The target, a spore coat protein from Bacillota, poses a problem of mixed chemistry. Its helices present leucine, valine and aromatic side chains next to amides and charges of both signs. A binder has to cover the nonpolar surface while finding partners for the polar groups it takes out of water.

Target sequence: MNLSTKEVNYLKDHLSWELAAAKKCYNHGQQCQDQKLSQLLDDIGRMHQENFVDILNYVNQKAKEV

Starting antibody Fv: VH: QVQLQESGPGLVKPSETLSLTCTVSGGSVSSERYWWGWIRQPPGKGLEWIGSIIGGVFTLYNPSLKSRVTISVDTSKNQFSLKMNSMTAADTAVYYCARFDGIDIDGWQLLLPEYIQYWGQGTLVTVSS VL: QSALTQPPSVSGAPGQRVAISCTGSSANIGAGDYVHWYQQLPRTAPKLLIYGNSKRASGVPDRFSGSQSGTSASLVITGLQPEDEADYFCQSWDDSLDAIVFGTGTKVTVL

The predicted pose of the binder on its target:
């Protein structure tokens, strides 16, 4: 089962959003003085990065199908 | 140990397309954990990032070059490639392929291509008529 | 102009201390983006020296150290040795360019 051109573009857009969100959470978390907020931003950032990896992993698995 | 080897022509005519390939051993070009990409260095000058690819599909490009650069992966050969259109004399440089790693400090890991862990030996590309 | 500026050269006698500055901006080092350092020996590819501002890469001697403050970073070589004669480049991410950026490079000369 191959992804359509539109589906590939949607995934690339989503990957861009997840990567940007993870980076912003990381940067903002490092600058926070409130430790609870800093920890929350770290947690949210890790979640976005996990989503990024999950989508990449899905695409890799589809590329390896014969 | 990861090893990277560039291959491609050393001479390109002005306005033509450069095509370089990097063969990877000791790692997978479709890995979701590492970025694979290209850096260039004009003779006697500094370094310039061209672009990087992760997961075989997602690319980040240097915006100054993005309009004429394509990076792609051939999983079956464990290779990644650079195409650069509209070459000029200013593009004469040593071209390196590389593995870019994200950073994991104090338990926080960011997957953005942060630093270059492995470099190829480099290949000189001269643009001349 | 380059997003990261380094002195063109520094020099020292064997055993001395040299420092290489890497001057950035609020869009890169000042935004909390890490600084990494590479050593390039003559006619070779660069190699990773320092990553994450201050972490030494595998096999790098203790006499190399990195630090970051404000919008700038520094590489310090203590106990300078003849084999340290090389070009050194800093590198970071620039948030406004959305790009990896390299410093202008510094030639270290051992007298």
């Amino acid at each position: 089962m191959n992804l359509s051109t539109k589906e590939v573009n949607y995934l690339k857009d989503h990957l861009s959003w997840e990567l940007a969100a993870a980076k912003k959470c990381y940067n903002h978390g490092q600058q926070c003085q409130d430790q609870k907020l800093s920890q929350l931003l770290d947690d949210i950032g890790r979640m976005h990065q996990e989503n990024f990896v999950d989508i990449l992993n899905y695409v890799n698995q589809k590329a390896k199908e014969v | 140990q990861v090893q990277l080897q560039e291959s491609g022509p050393g001479l390109v005519k002005p306005s033509e397309t450069l095509s370089l390939t990097c063969t990877v051993s000791g790692g997978s070009v479709s890995s979701e954990r590492y970025w694979w990409g290209w850096i260039r260095q004009p003779p006697g000058k500094g370094l310039e990032w061209i672009g990087s690819i992760i997961g075989g599909v997602f690319t980040l490009y240097n915006p100054s070059l993005k309009s004429r650069v394509t990076i792609s992966v051939d999983t079956s050969k464990n290779q990644f490639s650079l195409k650069m259109n509209s070459m000029t004399a200013a593009d004469t440089a040593v071209y390196y392929c590389a593995r870019f790693d994200g950073i994991d400090i104090d338990g926080w890991q960011l997957l953005l291509p942060e630093y270059i862990q492995y470099w190829g030996q480099g290949t000189l590309v001269t643009v001349s008529s | 102009q380059s997003a990261l500026t380094q002195p063109p050269s520094v020099s020292g006698a064997p055993g001395q201390r040299v420092a290489i500055s890497c001057t950035g901006s609020s869009a890169n080092i000042g935004a909390g983006d890490y600084v990494h350092w590479y050593q390039q020996l003559p006619r070779t590819a660069p190699k990773l020296l320092i990553y994450g501002n201050s972490k030494r890469a595998s096999g790098v001697p203790d006499r190399f150290s990195g630090s970051q403050s404000g919008t700038s970073a520094s590489l310090v070589i203590t106990g300078l040795q003849p084999e340290d004669e090389a070009d050194y480049f800093c590198q970071s991410w620039d948030d406004s360019l959305d790009a990896i950026v390299f410093g202008t490079g510094t030639k270290v000369t051992v007298l």

All structures and binding changes here are computed, and none is confirmed by measurement. Numbering runs sequentially along each chain, not by an antibody scheme, and residues without a heavy-chain or light-chain label belong to the target. The parent is the best design so far, initially the starting Fv.

## Variant 1

Heavy-chain I54Q/W108E/Q109L with light-chain D95Y, scored against the target: a large predicted loss in affinity. In the parent, heavy-chain Ile54 rests on Phe52 and Leu56, heavy-chain Trp108 covers Tyr26, Gly45 and Arg46, and heavy-chain Gln109 makes a backbone hydrogen bond to Gln49. Light-chain Asp95 pairs with Lys23. The edits remove nonpolar bulk and a complementary charge together, but the variant has no reliable pose and no single cause can be assigned.

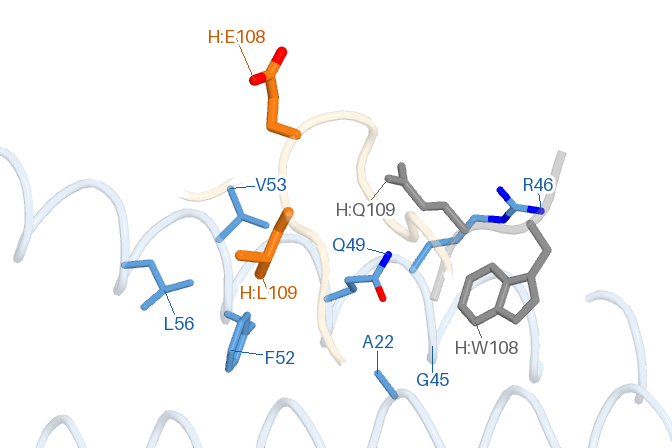
Heavy-chain W108E/Q109L laid onto the parent's pose near Arg46, Gln49 and Phe52, with old side chains gray, new ones orange and target residues blue. Dashes in these pictures mark polar contacts in a single prediction; the text follows the consensus of the predictions, so the two can differ.

## Variant 2

Against the parent, heavy-chain V57T/G107D with light-chain D33G/Y34H is predicted to lose on affinity. Heavy-chain Val57 normally meets Val59, while heavy-chain Gly107 has no lasting contact. Light-chain Asp33 forms a salt bridge with Lys23, and light-chain Tyr34 lies against Tyr26 and hydrogen-bonds to it. Glycine cannot keep that salt bridge, which may contribute, though the variant's placement is too uncertain to tell.

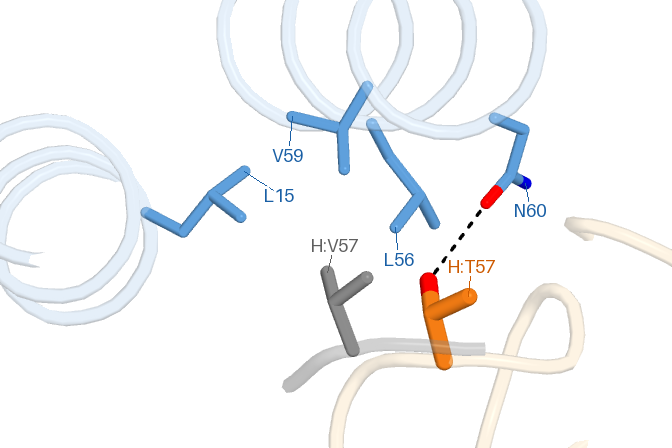
Heavy-chain V57T near Leu56, Val59 and Asn60.

## Variant 3

Should heavy-chain L111I be made, recognition is predicted to continue essentially unaltered. Isoleucine keeps leucine's backbone hydrogen bond to Gln49 and its packing against Gln49 and Phe52, so either isomer seems to fit. Light-chain Tyr34 loses touch with Tyr26 at no evident cost. The parent stays.

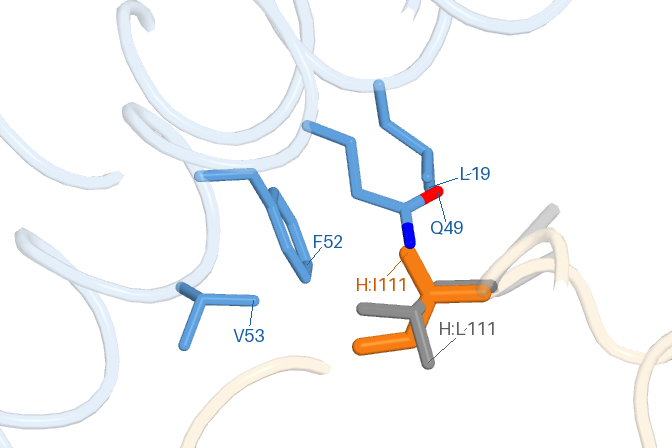
Heavy-chain L111I beside Gln49 and Phe52.

## Variant 4

Heavy-chain L112F gives a large predicted gain in affinity. Phenylalanine touches Leu19 and Lys23 just as leucine does, but its broad ring probably covers Leu19 and the lysine's hydrocarbon stem more fully. The surrounding CDR-H3 loop also engages further: heavy-chain Ile103 meets Tyr26, the heavy-chain Ile105 backbone bonds to Tyr26, and heavy-chain Leu110 reaches Ala22. Light-chain Tyr34 gives up its hydrogen bond to Tyr26. This variant becomes the parent.

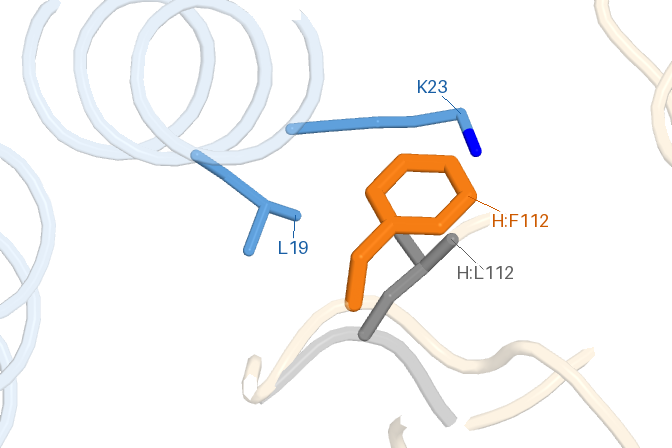
Heavy-chain L112F beside Leu19 and Lys23.

## Variant 5

Against the parent, heavy-chain F58I/D106Y/E114D with light-chain D33R loses heavily on predicted affinity. In the parent, heavy-chain Phe58 spans Leu15, Ser16 and Phe52, and heavy-chain Asp106 hydrogen-bonds to Tyr26 and Gln30, although it sits near the like-charged Asp42. Heavy-chain Glu114 and light-chain Asp33 both pair with Lys23. Shortening one acid and making the other a base could spoil that pairing, as could losing the ring spoil the packing, but no dependable pose emerges to check either idea.

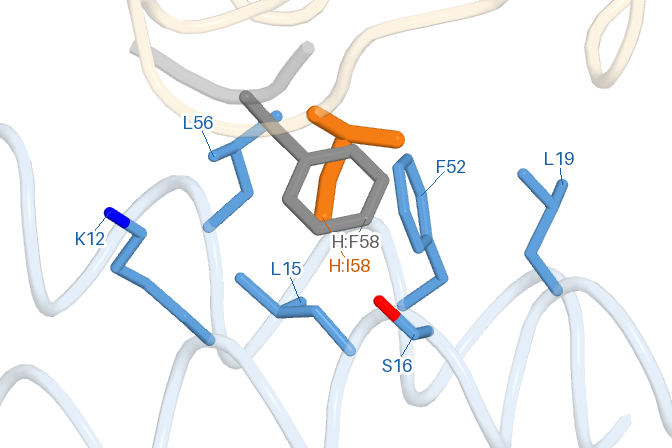
Heavy-chain F58I near Leu15, Ser16, Leu19 and Phe52.

## Variant 6

Should heavy-chain F58R/D106N/L110E/L111V be made, recognition is predicted to deteriorate sharply. Charges replace heavy-chain Phe58, on the Leu15 and Phe52 patch, and heavy-chain Leu110, which lies along Ala22, Lys23 and Tyr26. Heavy-chain Asp106 loses its charge, and heavy-chain Leu111 shrinks beside Gln49 and Phe52. Burying unpaired charge is a plausible penalty, although the pose is unresolved and the edits cannot be separated.

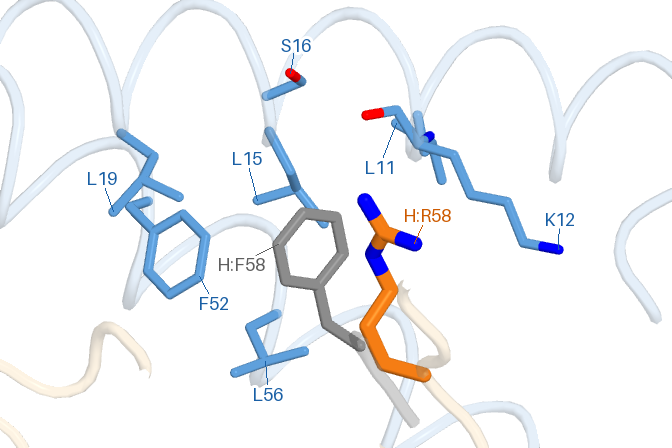
Heavy-chain F58R near Lys12, Leu15, Leu19 and Phe52.

## Variant 7

Heavy-chain I105T/L110Y with light-chain D33L/W93I, scored against the target: a large predicted loss. Heavy-chain Thr105 only grazes Tyr26, and heavy-chain Tyr110 keeps Lys23 and Tyr26 but not Ala22. Light-chain Leu33 cannot reproduce the aspartate's bonds to Lys23 and Asn27, and light-chain Ile93 hardly reaches the lysine that tryptophan rested on. Heavy-chain Glu114 also releases Lys23, while light-chain Asp95 picks it up. Weaker enclosure of this lysine may explain much of the result.

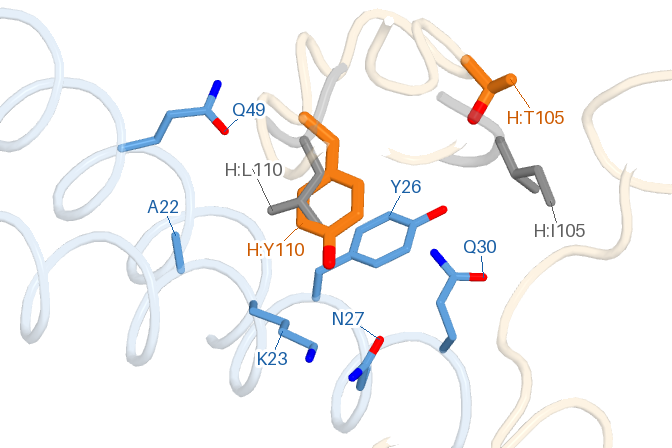
Heavy-chain L110Y/I105T near Ala22, Lys23 and Tyr26.

## Variant 8

Against the parent, the light-chain D33K variant is predicted to lose on affinity. Aspartate pairs with Lys23 and hydrogen-bonds to Asn27, whereas lysine finds no stable partner. The salt bridges from heavy-chain Glu114 to Lys23 and light-chain Asp95 to Lys24 also disappear. This basic patch appears to favor an acid, which fits the losses in the variants carrying glycine, arginine or leucine here.

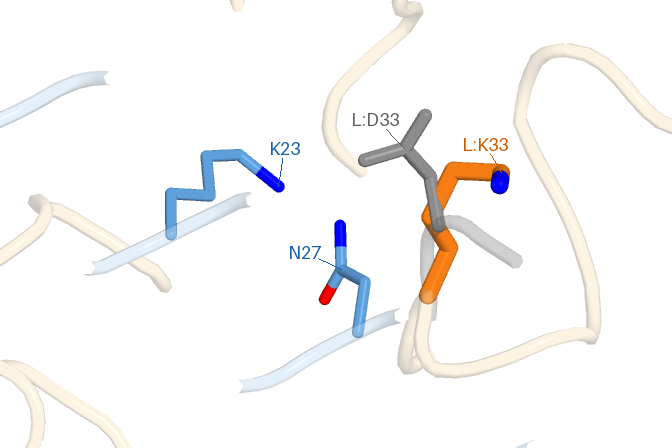
Light-chain D33K near Lys23 and Asn27.

## Variant 9

With heavy-chain E32S/F100L and light-chain Y34F/I100T, predicted recognition is about unchanged. Heavy-chain Ser32 merely brushes Leu56 and Asn57, where glutamate lay against Leu56. Light-chain Phe34 still packs against Tyr26, suggesting that the hydroxyl is dispensable in this parent. Position 100 of each chain has no persistent target contact before or after. The edits are not kept.

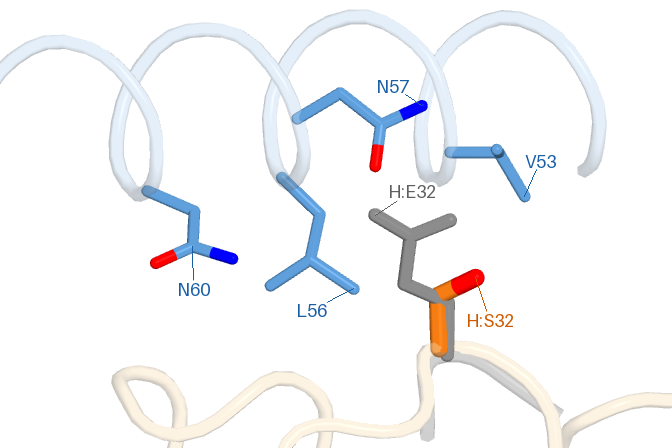
Heavy-chain E32S near Leu56 and Asn57.

## Variant 10

Heavy-chain W108D, scored against the target: no appreciable change in predicted affinity. Tryptophan spreads over Tyr26, Asp42, Gly45, Arg46 and Gln49. Aspartate covers less, but hydrogen-bonds to Tyr26 and forms a salt bridge with Arg46, while nearby loop contacts shuffle. Polar pairing seems to compensate for the lost surface without exceeding it, and tryptophan stays.

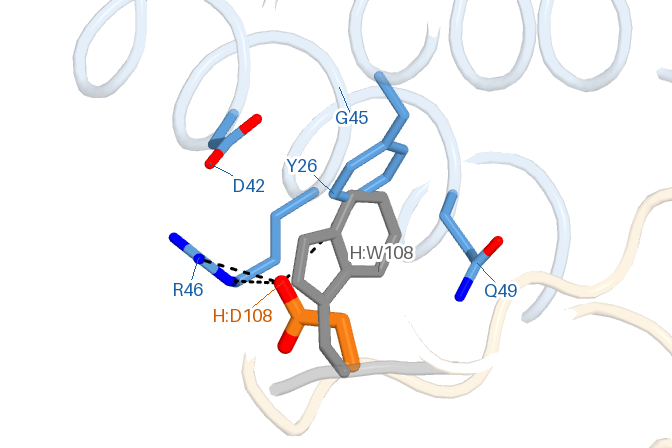
Heavy-chain W108D near Tyr26, Asp42 and Arg46.

## Variant 11

Against the parent, the heavy-chain F112Q variant is predicted to lose by a wide margin. Glutamine still touches Leu19 and Lys23, but a flexible amide is probably a poor substitute for a ring on that nonpolar surface. Hydrogen bonds from the heavy-chain Ile105 backbone to Tyr26 and from light-chain Asp33 to Asn27 also go. Leucine, phenylalanine and glutamine all share the same neighbors here, so the quality of the packing appears to be what separates them.

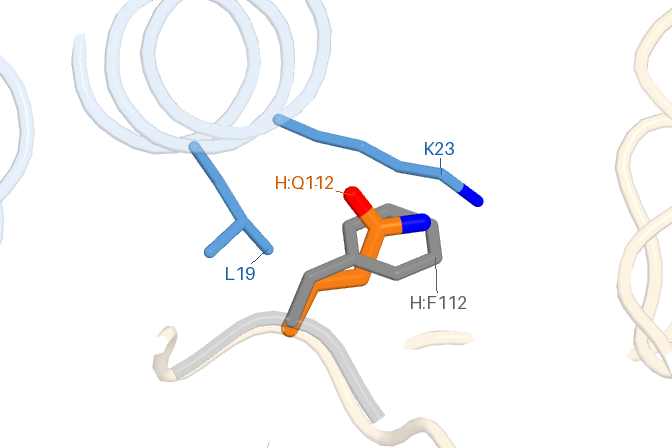
Heavy-chain F112Q beside Leu19 and Lys23.

## Variant 12

Should heavy-chain L110R be made, recognition is predicted to improve. Leucine lies on Ala22, Lys23 and Tyr26. Arginine keeps Tyr26 and extends to a hydrogen bond with Gln30 and a salt bridge with Asp42. Heavy-chain Trp108 now hydrogen-bonds to Tyr26 instead of packing on it, and the light-chain Gly32 backbone bonds to Gln30. A long stem with a positive tip seems to suit this spot, offering what the earlier glutamate and tyrosine could not. This variant becomes the parent.

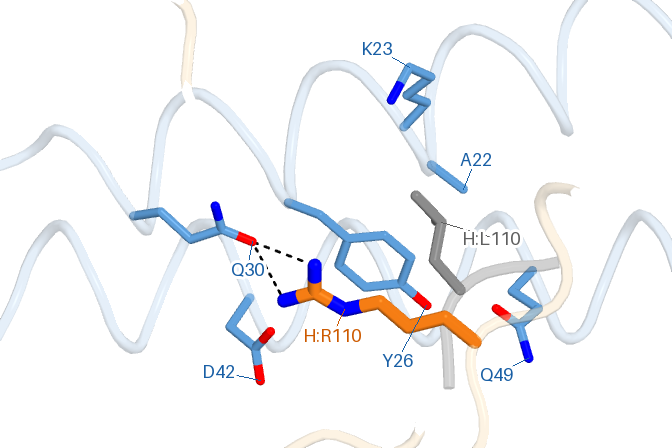
Heavy-chain L110R near Tyr26, Gln30 and Asp42.

## Variant 13

Heavy-chain L111I, scored on the new parent: little change in predicted affinity. Isoleucine retains the Gln49 and Phe52 contacts and adds Val53. Elsewhere, the heavy-chain Ser30 backbone bonds to Asn60 and heavy-chain Trp35 reaches Phe52, but heavy-chain Arg110 leaves Asp42 and light-chain Tyr34 leaves Gln30. These shifts may offset one another. The edit is not kept.

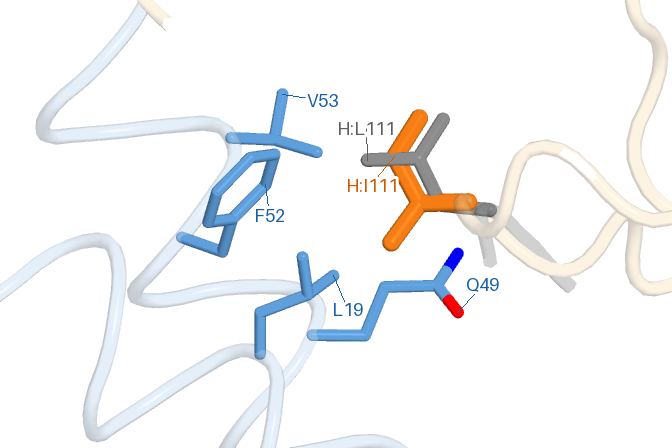
Heavy-chain L111I beside Gln49, Phe52 and Val53.

## Variant 14

Against the parent, heavy-chain E32S/I54L/F112L with light-chain Y34F loses heavily on predicted affinity. Heavy-chain Ser32 scarcely reaches Leu56 and Asn57, while heavy-chain Leu54 keeps Phe52 and Leu56. Heavy-chain Leu112 touches Leu19, Lys23 and Tyr26. Light-chain Phe34 cannot hydrogen-bond to Gln30, and heavy-chain Arg110 and light-chain Gly32 lose their bonds to it too. Undoing the phenylalanine of variant 4 is a likely cause, though the loosening around Gln30 may share responsibility.

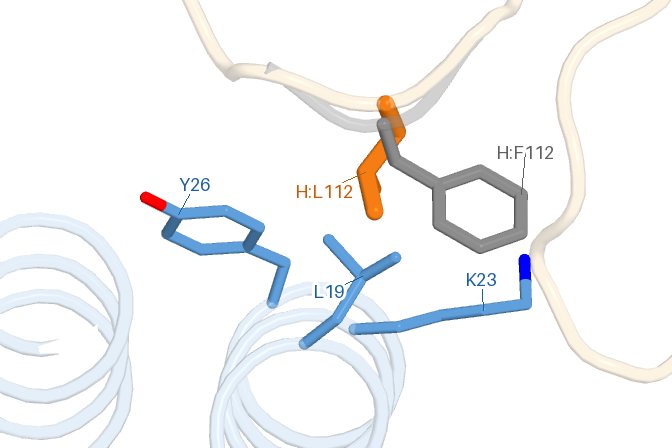
Heavy-chain F112L near Leu19, Lys23 and Tyr26.

## Variant 15

Should heavy-chain E32D be made, recognition is expected to stay about level. The shorter acid exchanges packing against Leu56 and Asn57 for a hydrogen bond to Asn57, apparently an even trade. The parent stays.

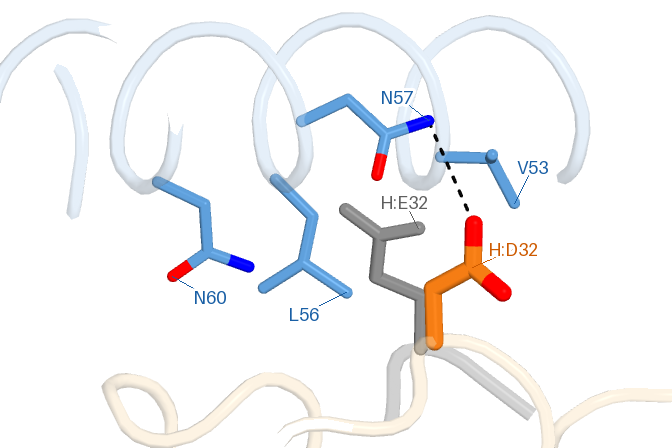
Heavy-chain E32D near Leu56 and Asn57.

## Variant 16

Heavy-chain E32T/Q109Y/L111I with light-chain I100T, scored against the target: a predicted gain in affinity. Heavy-chain Thr32 rests on Leu56 and Asn60 and hydrogen-bonds to Asn57. Heavy-chain Tyr109 and Ile111 preserve the backbone bonds to Gln49, and light-chain Thr100 remains without steady contact. The backbones of heavy-chain Ser30 and Gly55 now bond to Asn60, and heavy-chain Trp35 meets Phe52 as heavy-chain Ile54 leaves it. Closer engagement of Asn60 may help, but no edit can be credited alone. All are carried into the new parent.

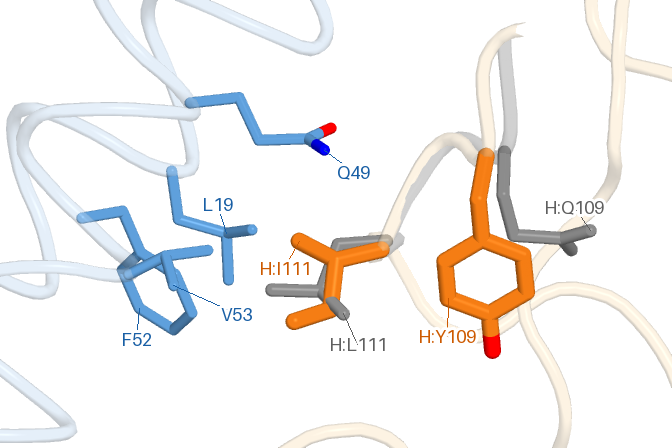
Heavy-chain L111I/Q109Y near Gln49, Phe52 and Val53.

## Variant 17

Against the parent, the heavy-chain Y109L variant is predicted to lose on affinity. Both residues contact the target only through a backbone hydrogen bond to Gln49, so their own contacts do not explain the loss. Neighboring heavy-chain Arg110, however, lets go of Gln30 and Asp42. Tyrosine may support the loop shape better than leucine does, although the original glutamine also allowed those arginine bonds.

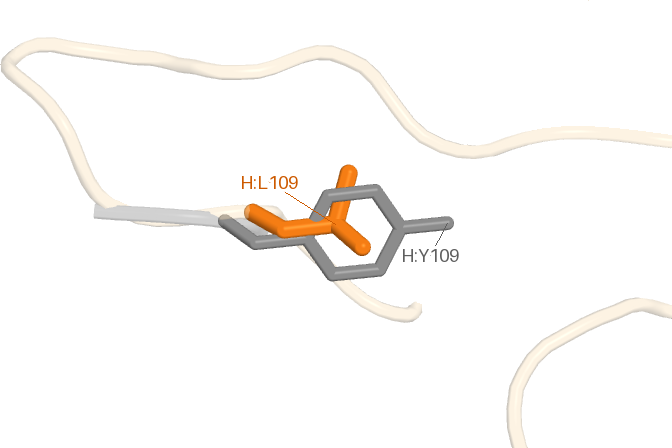
Heavy-chain Y109L, with no target residue close enough to be drawn.

## Variant 18

Should heavy-chain T32E be made, predicted recognition continues much as before. Glutamate, like threonine, lies against Leu56 and hydrogen-bonds to Asn57, and it meets Asn60 with a hydrogen bond instead of packing. This reversal suggests that threonine is not essential to the gain in variant 16. The parent stays.

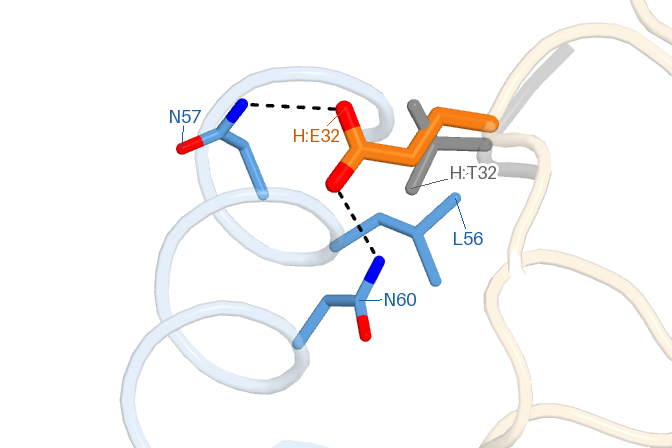
Heavy-chain T32E beside Leu56, Asn57 and Asn60.

## The resulting design

The best design is variant 16, carrying heavy-chain E32T/Q109Y/L110R/L111I/L112F and light-chain I100T. It is predicted to bind far better than the starting Fv, with a confidently modelled interface.

Final sequence: VH: QVQLQESGPGLVKPSETLSLTCTVSGGSVSSTRYWWGWIRQPPGKGLEWIGSIIGGVFTLYNPSLKSRVTISVDTSKNQFSLKMNSMTAADTAVYYCARFDGIDIDGWYRIFPEYIQYWGQGTLVTVSS VL: QSALTQPPSVSGAPGQRVAISCTGSSANIGAGDYVHWYQQLPRTAPKLLIYGNSKRASGVPDRFSGSQSGTSASLVITGLQPEDEADYFCQSWDDSLDATVFGTGTKVTVL

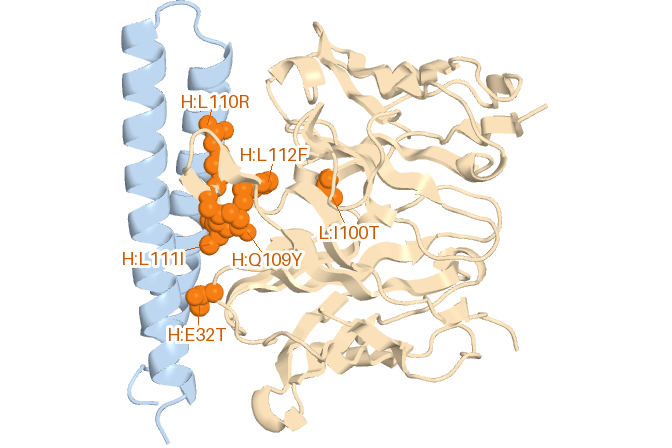
The final complex, with the target pale blue, the binder pale orange and side chains that differ from the start as orange spheres.

## What this target wants

The predictions most clearly favor a large nonpolar ring at heavy-chain 112, over Leu19 and the stem of Lys23. The charged tip of Lys23 is met by acids at light-chain 33 and heavy-chain 114, with light-chain Trp93 alongside. At heavy-chain 110 they favor arginine, long enough to lie on Tyr26 and reach Gln30 and Asp42. Tyrosine is preferred to leucine at heavy-chain 109, apparently for an indirect reason.

Heavy-chain Trp35, Ile54, Val57, Phe58 and Leu60 cover the nonpolar surface of Leu15, Leu19, Phe52, Leu56 and Val59, though none is tested alone. Backbone hydrogen bonds hold Gln49 and Asn60 from the heavy chain, and Asn27, Gln30 and Gln31 from the light chain. There is latitude at heavy-chain 32 for several polar residues, at heavy-chain 108 for tryptophan or aspartate, and at heavy-chain 111 for leucine or isoleucine.

The predictions argue against a smaller or polar side chain at heavy-chain 112, a positive charge at light-chain 33, and combined edits that strip nonpolar cover or take partners away from Lys23.